# Mutating a nanobody against a DUF2171 protein

The target is a bacterial DUF2171 domain-containing protein.

Target sequence: MFDPSHVEIGDQTYLEEGGDPFGAVRGVRGEALVVWIQNAGDFEVPFGAVRSAHDHKVVLDPDRIDDALRDAIAHAEDALLSPREEIE

Starting nanobody, numbered sequentially along the chain: QVQLQQSGGGLVQAGGSLRLSCAASGRRFIIFQTGWFRQAPGKEREFVGGIDLFLDIITYADSVRGRFTISRDDAKATVYLQMNSLKPEDTAVYYCATSGKWSDDLGDPKDPIWGQGTQVTVSS

Predicted structure:
């Protein structure tokens, strides 16, 4: 059972444990987390989409997030990997 | 595994300028709070200024306000400290730090990751 009282502002969000974060928690609104993604804005993530939350990390279930959030995460990951590696 | 690499610094005459850089490398970590600090020999480390991208604010210590400017380049994951009108009392080792978790006080980062430090010496 996910308990939103254990999530703090600034906790980093992930699609998999051990991976790179894609955003950070800005707050809680109703039955959802508000997740901030730089250059994409805020997204509401229902509590049912949270796989785990501990150690200031929130891991989402990639099968339970909506298409808008999934697309925003994909664009953030592409930008991170492409510009630095290609410039070399 | 995030590392902060500092550059810039050195010896400069009073009234001069220097620009310090703090570049993040390693595994990606969402960095939304970066602070600049300095420590002169025998003194406590003091906050110089910091930037919070989450709250969209930049804060400076009173002793440097109007002379120092913080800016950033997201494409290079780099935060800069532009130091103008330097004084001998600005002489110190300068450090950048990013907060490992969110802090409501840029001068008191939580679980900080520190850069290696850069000596700034301002001669009269």
């Amino acid at each position: 059972m996910f308990d939103p009282s254990h999530v703090e502002i600034g906790d980093q969000t992930y699609l998999e444990e051990g991976g790179d974060p894609f955003g950070a928690v800005r707050g809680v609104r109703g039955e959802a987390l508000v997740v901030w993604i730089q250059n994409a804005g805020d997204f509401e993530v229902p509590f049912g989409a949270v796989r785990s939350a501990h150690d200031h990390k929130v891991v989402l279930d990639p099968d339970r997030i909506d298409d808008a959030l999934r697309d925003a995460i994909a664009h953030a990951e592409d930008a991170l990997l492409s510009p630095r590696e290609e410039i070399e | 595994q995030v590392q902060l690499q500092q550059s810039g610094g050195g010896l400069v005459q009073a009234g001069g300028s220097l620009r310090l850089s703090c570049a993040a490398s390693g595994r990606r970590f969402i960095i939304f709070q970066t602070g600049w600090f300095r420590q002169a020999p025998g003194k406590e480390r003091e906050f110089v200024g910091g930037i919070d991208l989450f709250l969209d604010i930049i804060t400076y210590a009173d002793s440097v306000r109007g002379r120092f400017t913080i800016s950033r380049d997201d494409a290079k994951a780099t935060v800069y400290l532009q130091m103008n009108s330097l004084k001998p009392e600005d002489t110190a080792v300068y450090y950048c730090a990013t907060s490992g978790k969110w802090s409501d006080d840029l001068g008191d980062p939580k679980d900080p990751i520190w850069g290696q430090g850069t000596q700034v010496t301002v001669s009269s």

All structures and outcomes here come from computation, and none is measured in an assay.

## Phenylalanines of CDR1 and CDR2

Trial 1 mutates the binder's Phe32 to Asn, replacing a CDR1 ring that rests against target Gly10 and Ala24. This is a predicted loss for binding, so the starting design remains the incumbent, the best so far. The variant cannot be placed reliably on the target. A small polar amide is probably a poor cover for this nonpolar patch.

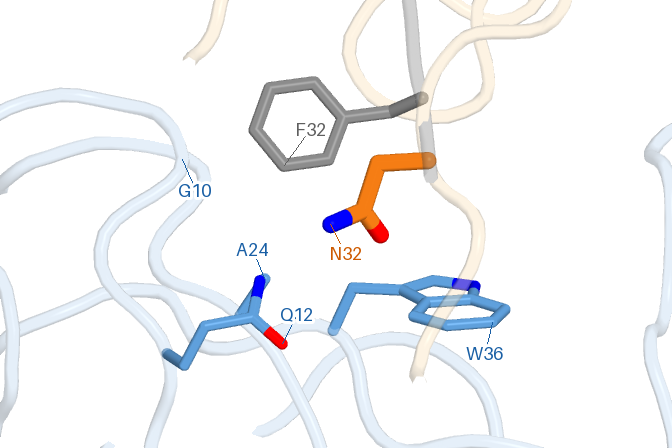
Phe32 to Asn near target Gly10, Gln12, Ala24 and Trp36, with the old side chain gray, the new one orange and target residues blue. Each close-up shows one of several predicted models, with close polar atoms joined by dashes; only those that persist from model to model count as bonds in the text.

Trial 2 changes Phe54 to Gly in CDR2, where the ring lies against target Ile9, Arg26 and Trp36. The modelled effect on binding is a probable impairment. No dependable binding mode emerges, plausibly because glycine leaves nothing to fill the space among these large side chains.

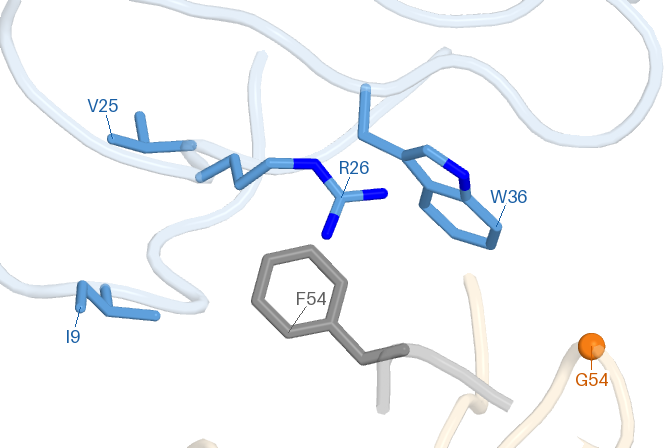
Phe54 to Gly, overlaid on the incumbent's pose, with target Ile9, Val25, Arg26 and Trp36.

Trial 3 changes Phe29, which only grazes target Gln12 and Pro21, to Pro. There is reason to expect that this makes binding neither stronger nor weaker, and the incumbent stays. The binder repositions, Pro29 meets target Leu80, and the backbone of binder Ile31 gains a hydrogen bond to target Gln38. The ring seems dispensable at this stage.

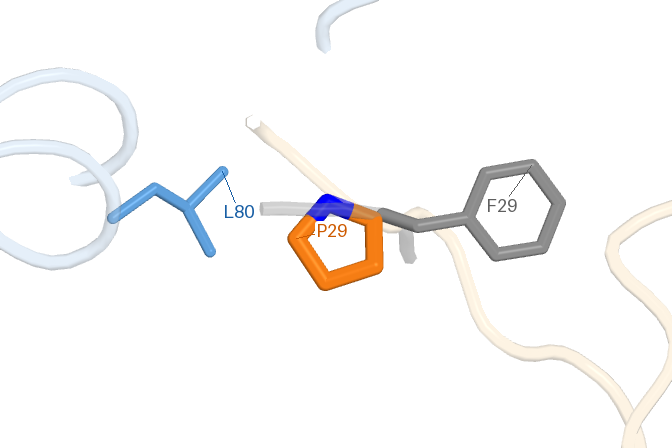
Phe29 to Pro beside target Leu80, with the old binder overlaid on the new pose.

## The middle of CDR1 and its CDR2 neighbours

Trial 4 combines Arg28 to Ile with Ile30 to His. Arg28 leans on target Asp20 and Leu80 and hydrogen-bonds to the backbone of Ala76. Ile30 sits against target Gln12, Pro21, Phe22 and Gly23, with its backbone bonded to Gln12. Relative to the incumbent, the pair is predicted to be detrimental and is dropped. The complex becomes uncertain, and either mutation could be responsible.

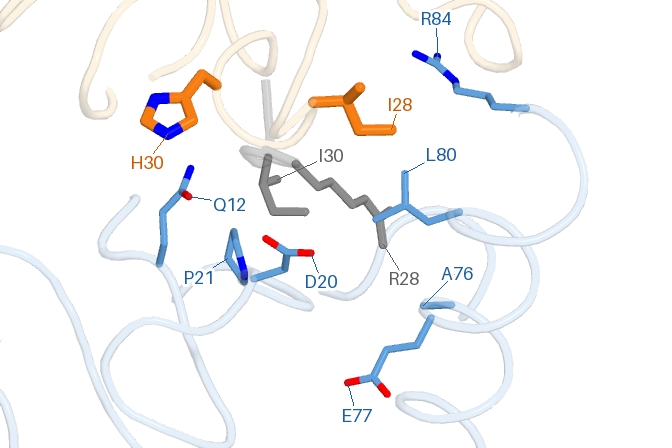
Arg28 to Ile and Ile30 to His, overlaid on the incumbent's pose, with target residues including Gln12, Asp20, Pro21 and Leu80.

Trial 5 changes only Ile30, to Met, at that same patch of target Gln12 and Pro21 to Gly23. The mutation makes predicted binding weaker, and no convincing pose forms. Methionine is also hydrophobic, so shape likely matters: a compact side chain branched near the backbone may fit better than a long, flexible one.

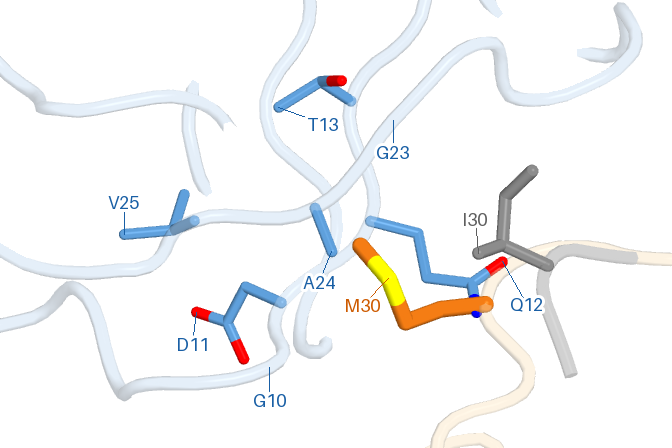
Ile30 to Met, overlaid on the incumbent's pose, with target residues including Gln12, Gly23 and Ala24.

Trial 6 changes Phe54 to Ala, removing the ring from target Ile9, Arg26 and Trp36. For binding to the target, this is computed to be detrimental, and the placement is again unreliable. Alanine restricts the backbone more than glycine does, so the shared problem is probably lost nonpolar bulk.

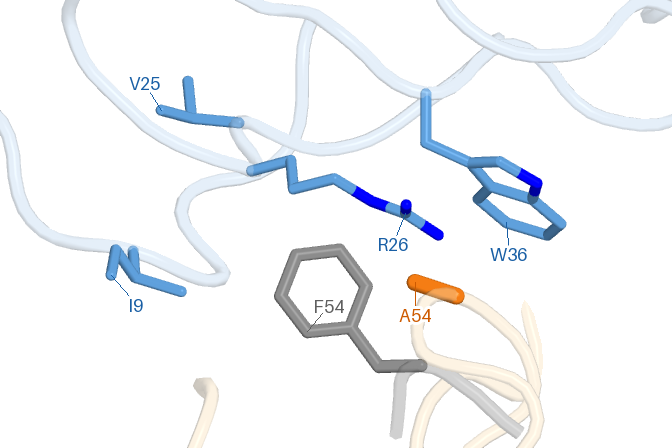
Phe54 to Ala, with target Ile9, Val25, Arg26 and Trp36.

Trial 7 pairs Ile30 to Thr with Leu53 to Tyr. Ile30 holds the patch around target Gln12 and Phe22, while Leu53 in CDR2 just brushes target Trp36 and Gln38. The pair is predicted to be binding-neutral and is not kept. In an altered pose, both new side chains lie against Trp36, and binder Arg28 stops leaning on target Asp20. The gains and losses may cancel.

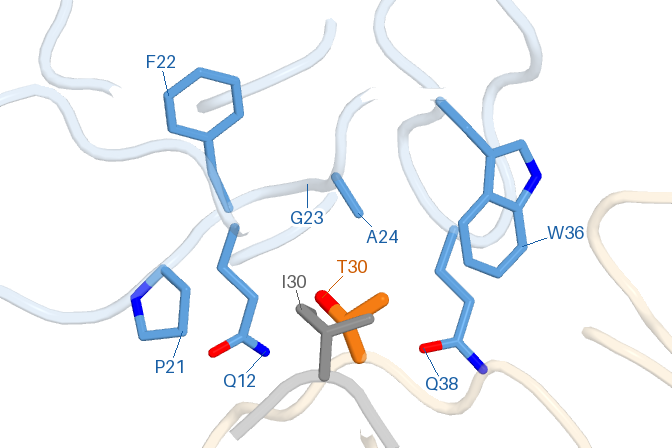
Ile30 to Thr, with target residues including Gln12, Phe22, Trp36 and Gln38.

Trial 8 combines Arg28 to Gly with Ile30 to Val. Arg28 contacts target Asp20, Ala76 and Leu80, and Ile30 contacts Gln12 and Pro21 to Gly23. The modelled verdict is a probable improvement, and this variant becomes the incumbent.

Val30 keeps target Pro21 to Gly23 and adds Trp36 and Gln38, though it leaves Gln12. The CDR1 backbone now forms hydrogen bonds from Gly26 to the backbone of target Leu80, from Gly28 to Glu77, and from Phe29 to Gln38 and Glu77. Smaller side chains probably let the loop settle against the target's helix, although the credit cannot be divided between the mutations.

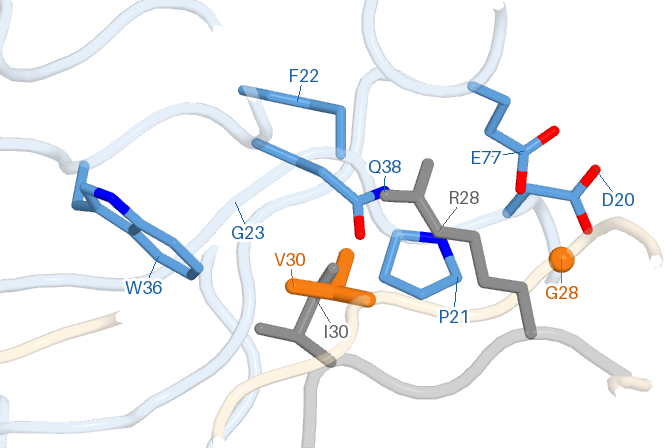
Ile30 to Val and Arg28 to Gly, with target residues including Pro21, Phe22, Trp36, Gln38 and Glu77.

## CDR1 along the target helix

Trial 9 changes Gly28, whose backbone bonds to target Glu77, to Glu. There is reason to expect weaker binding, so glycine stays. The binder moves, leaving Glu28 in faint contact with target Pro21. Binder Phe29 and Val30 pick up target Gln12, and Trp102 picks up Ile9, but the backbone bonds of Gly26, Gly28 and Phe29 disappear. Crowding may be the cause, perhaps compounded by repulsion from Glu77.

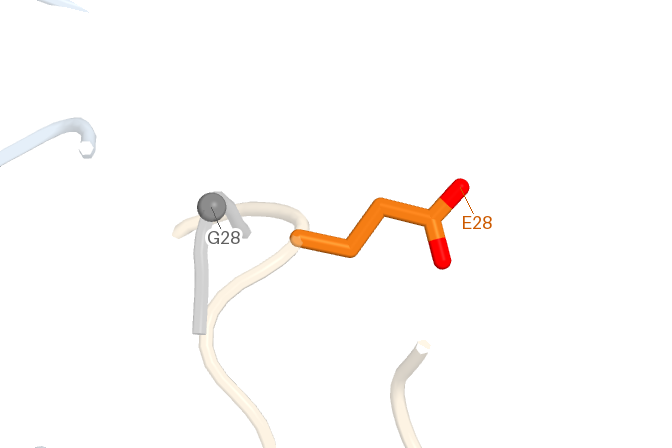
Gly28 to Glu, with the old binder overlaid on the new pose and no target residue near enough to draw.

Trial 10 combines Gly26 to Phe with Arg27 to Met. Gly26 bonds backbone to backbone with target Leu80, and Arg27 lightly touches target Glu77 and Leu81. Relative to the incumbent, the pair is predicted to be strongly detrimental, with no credible complex. A ring could obstruct the close backbone approach, but the arginine's charge is lost at the same time.

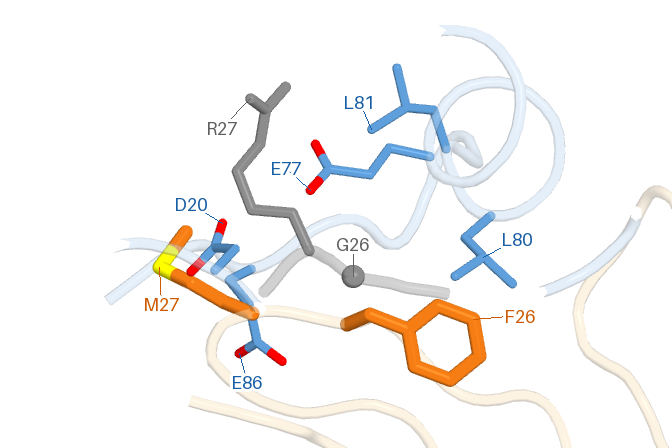
Gly26 to Phe and Arg27 to Met, with target Asp20, Glu77, Leu80, Leu81 and Glu86.

Trial 11 changes Arg27 alone to Phe, beside target Glu77 and Leu81. This makes computed binding weaker and leaves the pose unresolved. Such light contacts do not explain the result, though a positive charge may help near this acidic stretch of the target.

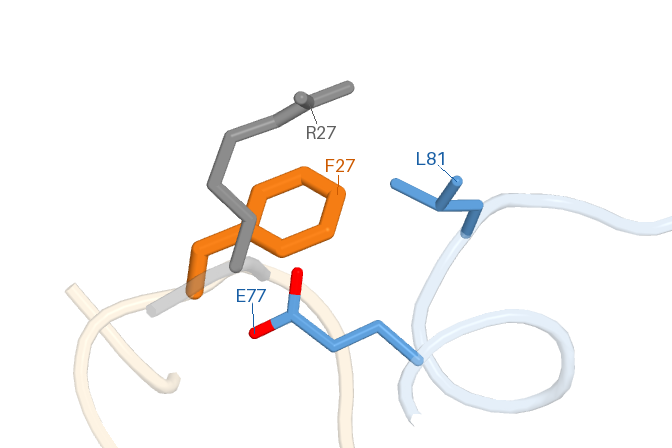
Arg27 to Phe, overlaid on the incumbent's pose, with target Glu77 and Leu81.

## CDR3 and the helix contact

Trial 12 changes Gly100 to Thr in CDR3, where the glycine just reaches target Gln12. For binding to the target, the mutation is predicted to be beneficial, and it joins the incumbent. The backbone of Thr100 hydrogen-bonds to Gln12. Binder Phe29 also settles against target Leu80, while Val30 leaves Gly23. Threonine may help by holding the backbone in a suitable shape.

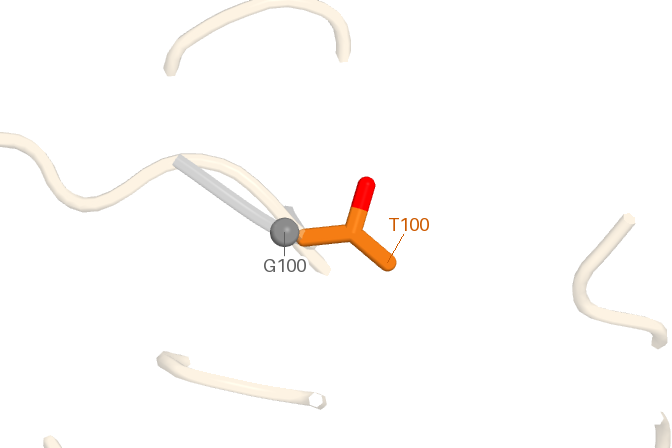
Gly100 to Thr, with no target residue near enough to draw.

Trial 13 pairs Gly28 to Asn with Leu53 to Tyr. Gly28 bonds through its backbone to target Glu77, and Leu53 skims target Trp36. The pair is a large predicted loss for binding. With the binder displaced, Asn28 touches target Leu80 and bonds to its backbone, and Tyr53 meets Trp36, but binder Gly26 and Phe29 lose their backbone bonds. The resemblance to trial 9 points to position 28, without clearing Tyr53.

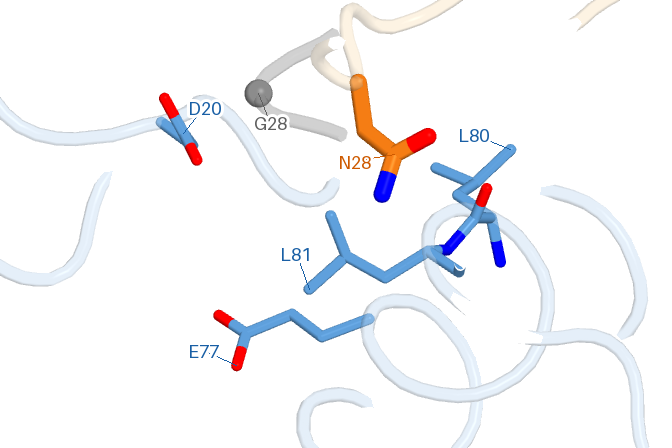
Gly28 to Asn, with target Asp20, Glu77, Leu80 and Leu81.

Trial 14 changes Asp105, a CDR3 residue with no lasting target contact, to Gly. The computed effect on binding is a probable improvement, and Gly105 is carried forward. It makes no lasting contact either, so the contacts offer no explanation. Added loop freedom or less negative charge near an acidic target could contribute.

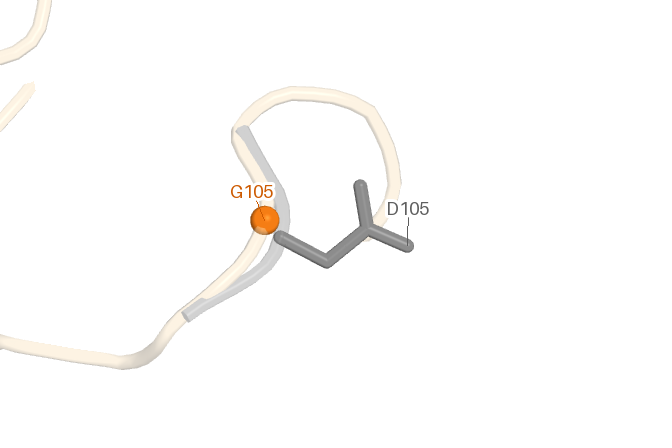
Asp105 to Gly, with no target residue near enough to draw.

Trial 15 changes Gly26, the backbone partner of target Leu80, to Ser. There is reason to expect that this weakens binding, and it is discarded. Ser26 only grazes target Glu77 and Leu80. Binder Phe29 loses its bond to Glu77, and the binder's framework Ala77 parts from target Ala79. Even a small side chain seems to disturb the fit, through bulk or backbone preference.

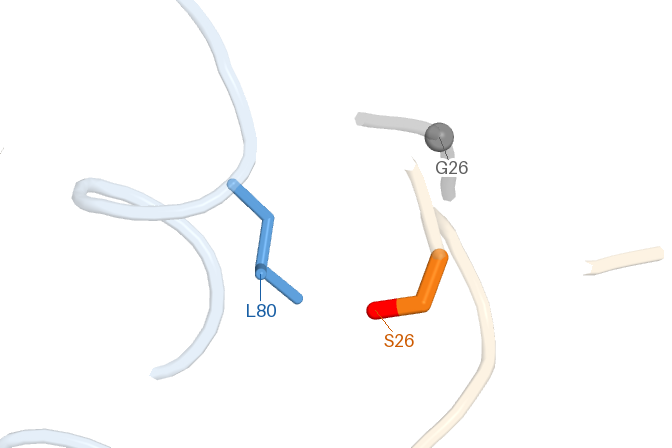
Gly26 to Ser, beside target Leu80.

## CDR2 and the surrounding loops

Trial 16 combines Gly28 to Ile with Leu53 to Asp. Gly28 supplies its backbone bond to target Glu77, and Leu53 lies at the edge of target Trp36. The pair is expected to be much worse for binding than the incumbent, and no trustworthy pose results. Isoleucine may crowd the helix and aspartate may suit the tryptophan poorly, but their effects are not separated.

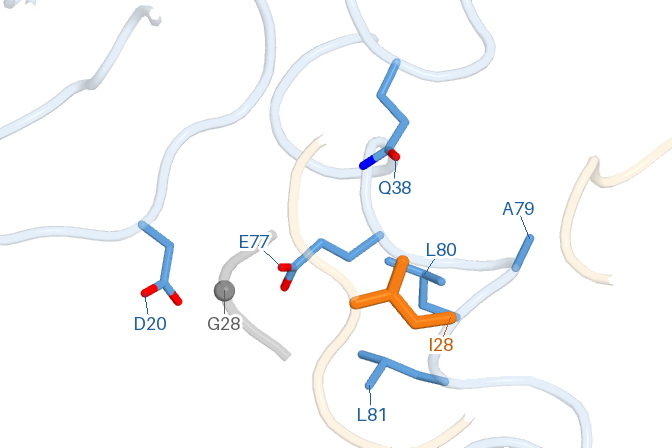
Gly28 to Ile, overlaid on the incumbent's pose, with target residues including Gln38, Glu77 and Leu80.

Trial 17 pairs Phe54 to Met with Asp104 to Glu. Phe54 now covers target Ile9, Gly10, Ala24, Val25, Arg26 and Trp36, and its backbone bonds to Arg26. Asp104 in CDR3 has no persistent contact. Together the mutations make predicted binding stronger, and both enter the incumbent.

Met54 keeps only Arg26 and Trp36, Glu104 stays clear of the target, and binder Trp102 gains target Ile9. Methionine may retain the bulk that glycine and alanine lack while leaving room for Trp102, but neither mutation is tested alone.

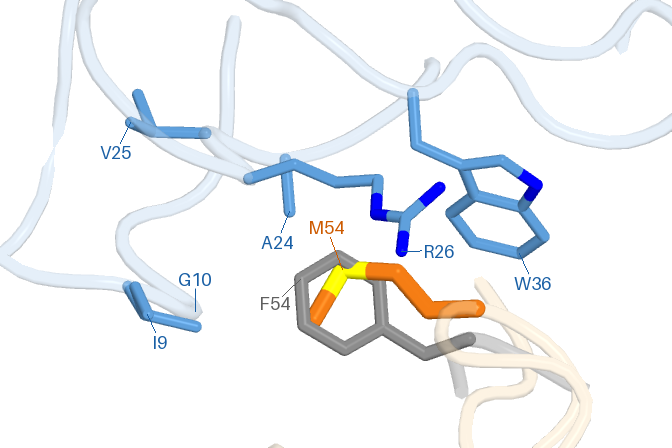
Phe54 to Met, with target Ile9, Gly10, Ala24, Val25, Arg26 and Trp36.

Trial 18 combines Ile31 to Tyr with Leu55 to Lys. Ile31 bonds through its backbone to target Gln38, and Leu55 brushes target Arg26. For binding, the pair is modelled as detrimental, so the incumbent stands. Tyr31 keeps the bond, and Lys55 grazes target Ile9. Binder Leu53 gains a backbone bond to Arg26 and contact with Trp36, and Met54 reaches Ile9. However, Phe29 loses its bond to target Glu77, and Val30 leaves Phe22 and Gln38. The CDR1 losses apparently outweigh the CDR2 gains.

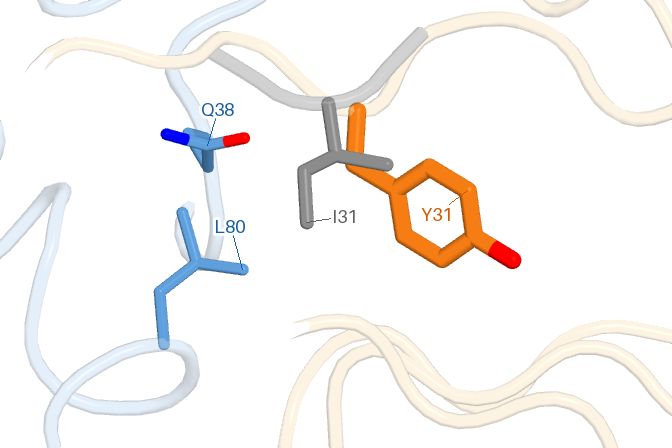
Ile31 to Tyr, with target Gln38 and Leu80.

## What the target favors

The best design is the one from trial 17, carrying Gly28, Val30, Met54, Thr100, Glu104 and Gly105. It is predicted to bind far better than the start, with a confidently modelled interface.

Final sequence: QVQLQQSGGGLVQAGGSLRLSCAASGRGFVIFQTGWFRQAPGKEREFVGGIDLMLDIITYADSVRGRFTISRDDAKATVYLQMNSLKPEDTAVYYCATSTKWSEGLGDPKDPIWGQGTQVTVSS

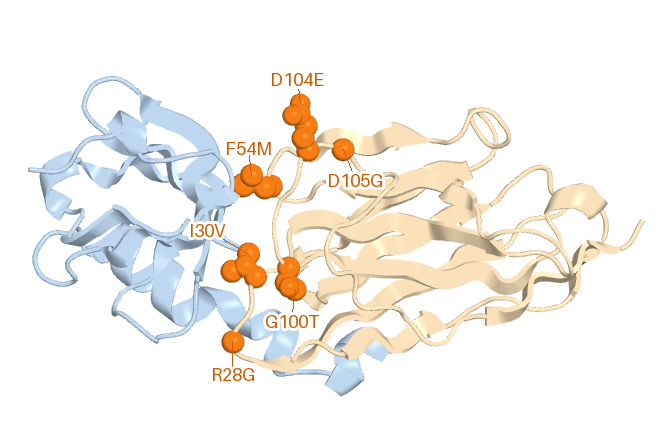
The final complex, with the target pale blue, the binder pale orange and side chains that differ from the start as orange spheres.

The predictions favor a CDR1 whose backbone lies close enough to hydrogen-bond to target Glu77, Leu80 and Gln38. Glycine is preferred at binder positions 26 and 28, and arginine at 27, beside target Leu81. Position 30 favors a compact branched side chain such as valine against target Pro21, Phe22, Trp36 and Gln38. Phe32 supplies nonpolar cover for target Ala24 and Trp36.

In CDR2, position 54 favors a sizeable hydrophobic side chain, methionine or phenylalanine, against target Arg26 and Trp36. In CDR3, the favored arrangement has the Thr100 backbone bonded to target Gln12, Trp102 against Ile9 and Gly10, and glycine at 105.

The predictions argue against restoring side chains at 26 or 28, or placing phenylalanine at 27, methionine at 30, asparagine at 32 or a tiny residue at 54. New contacts elsewhere are not predicted to make up for breaking the CDR1 backbone's hydrogen bonds to the target helix.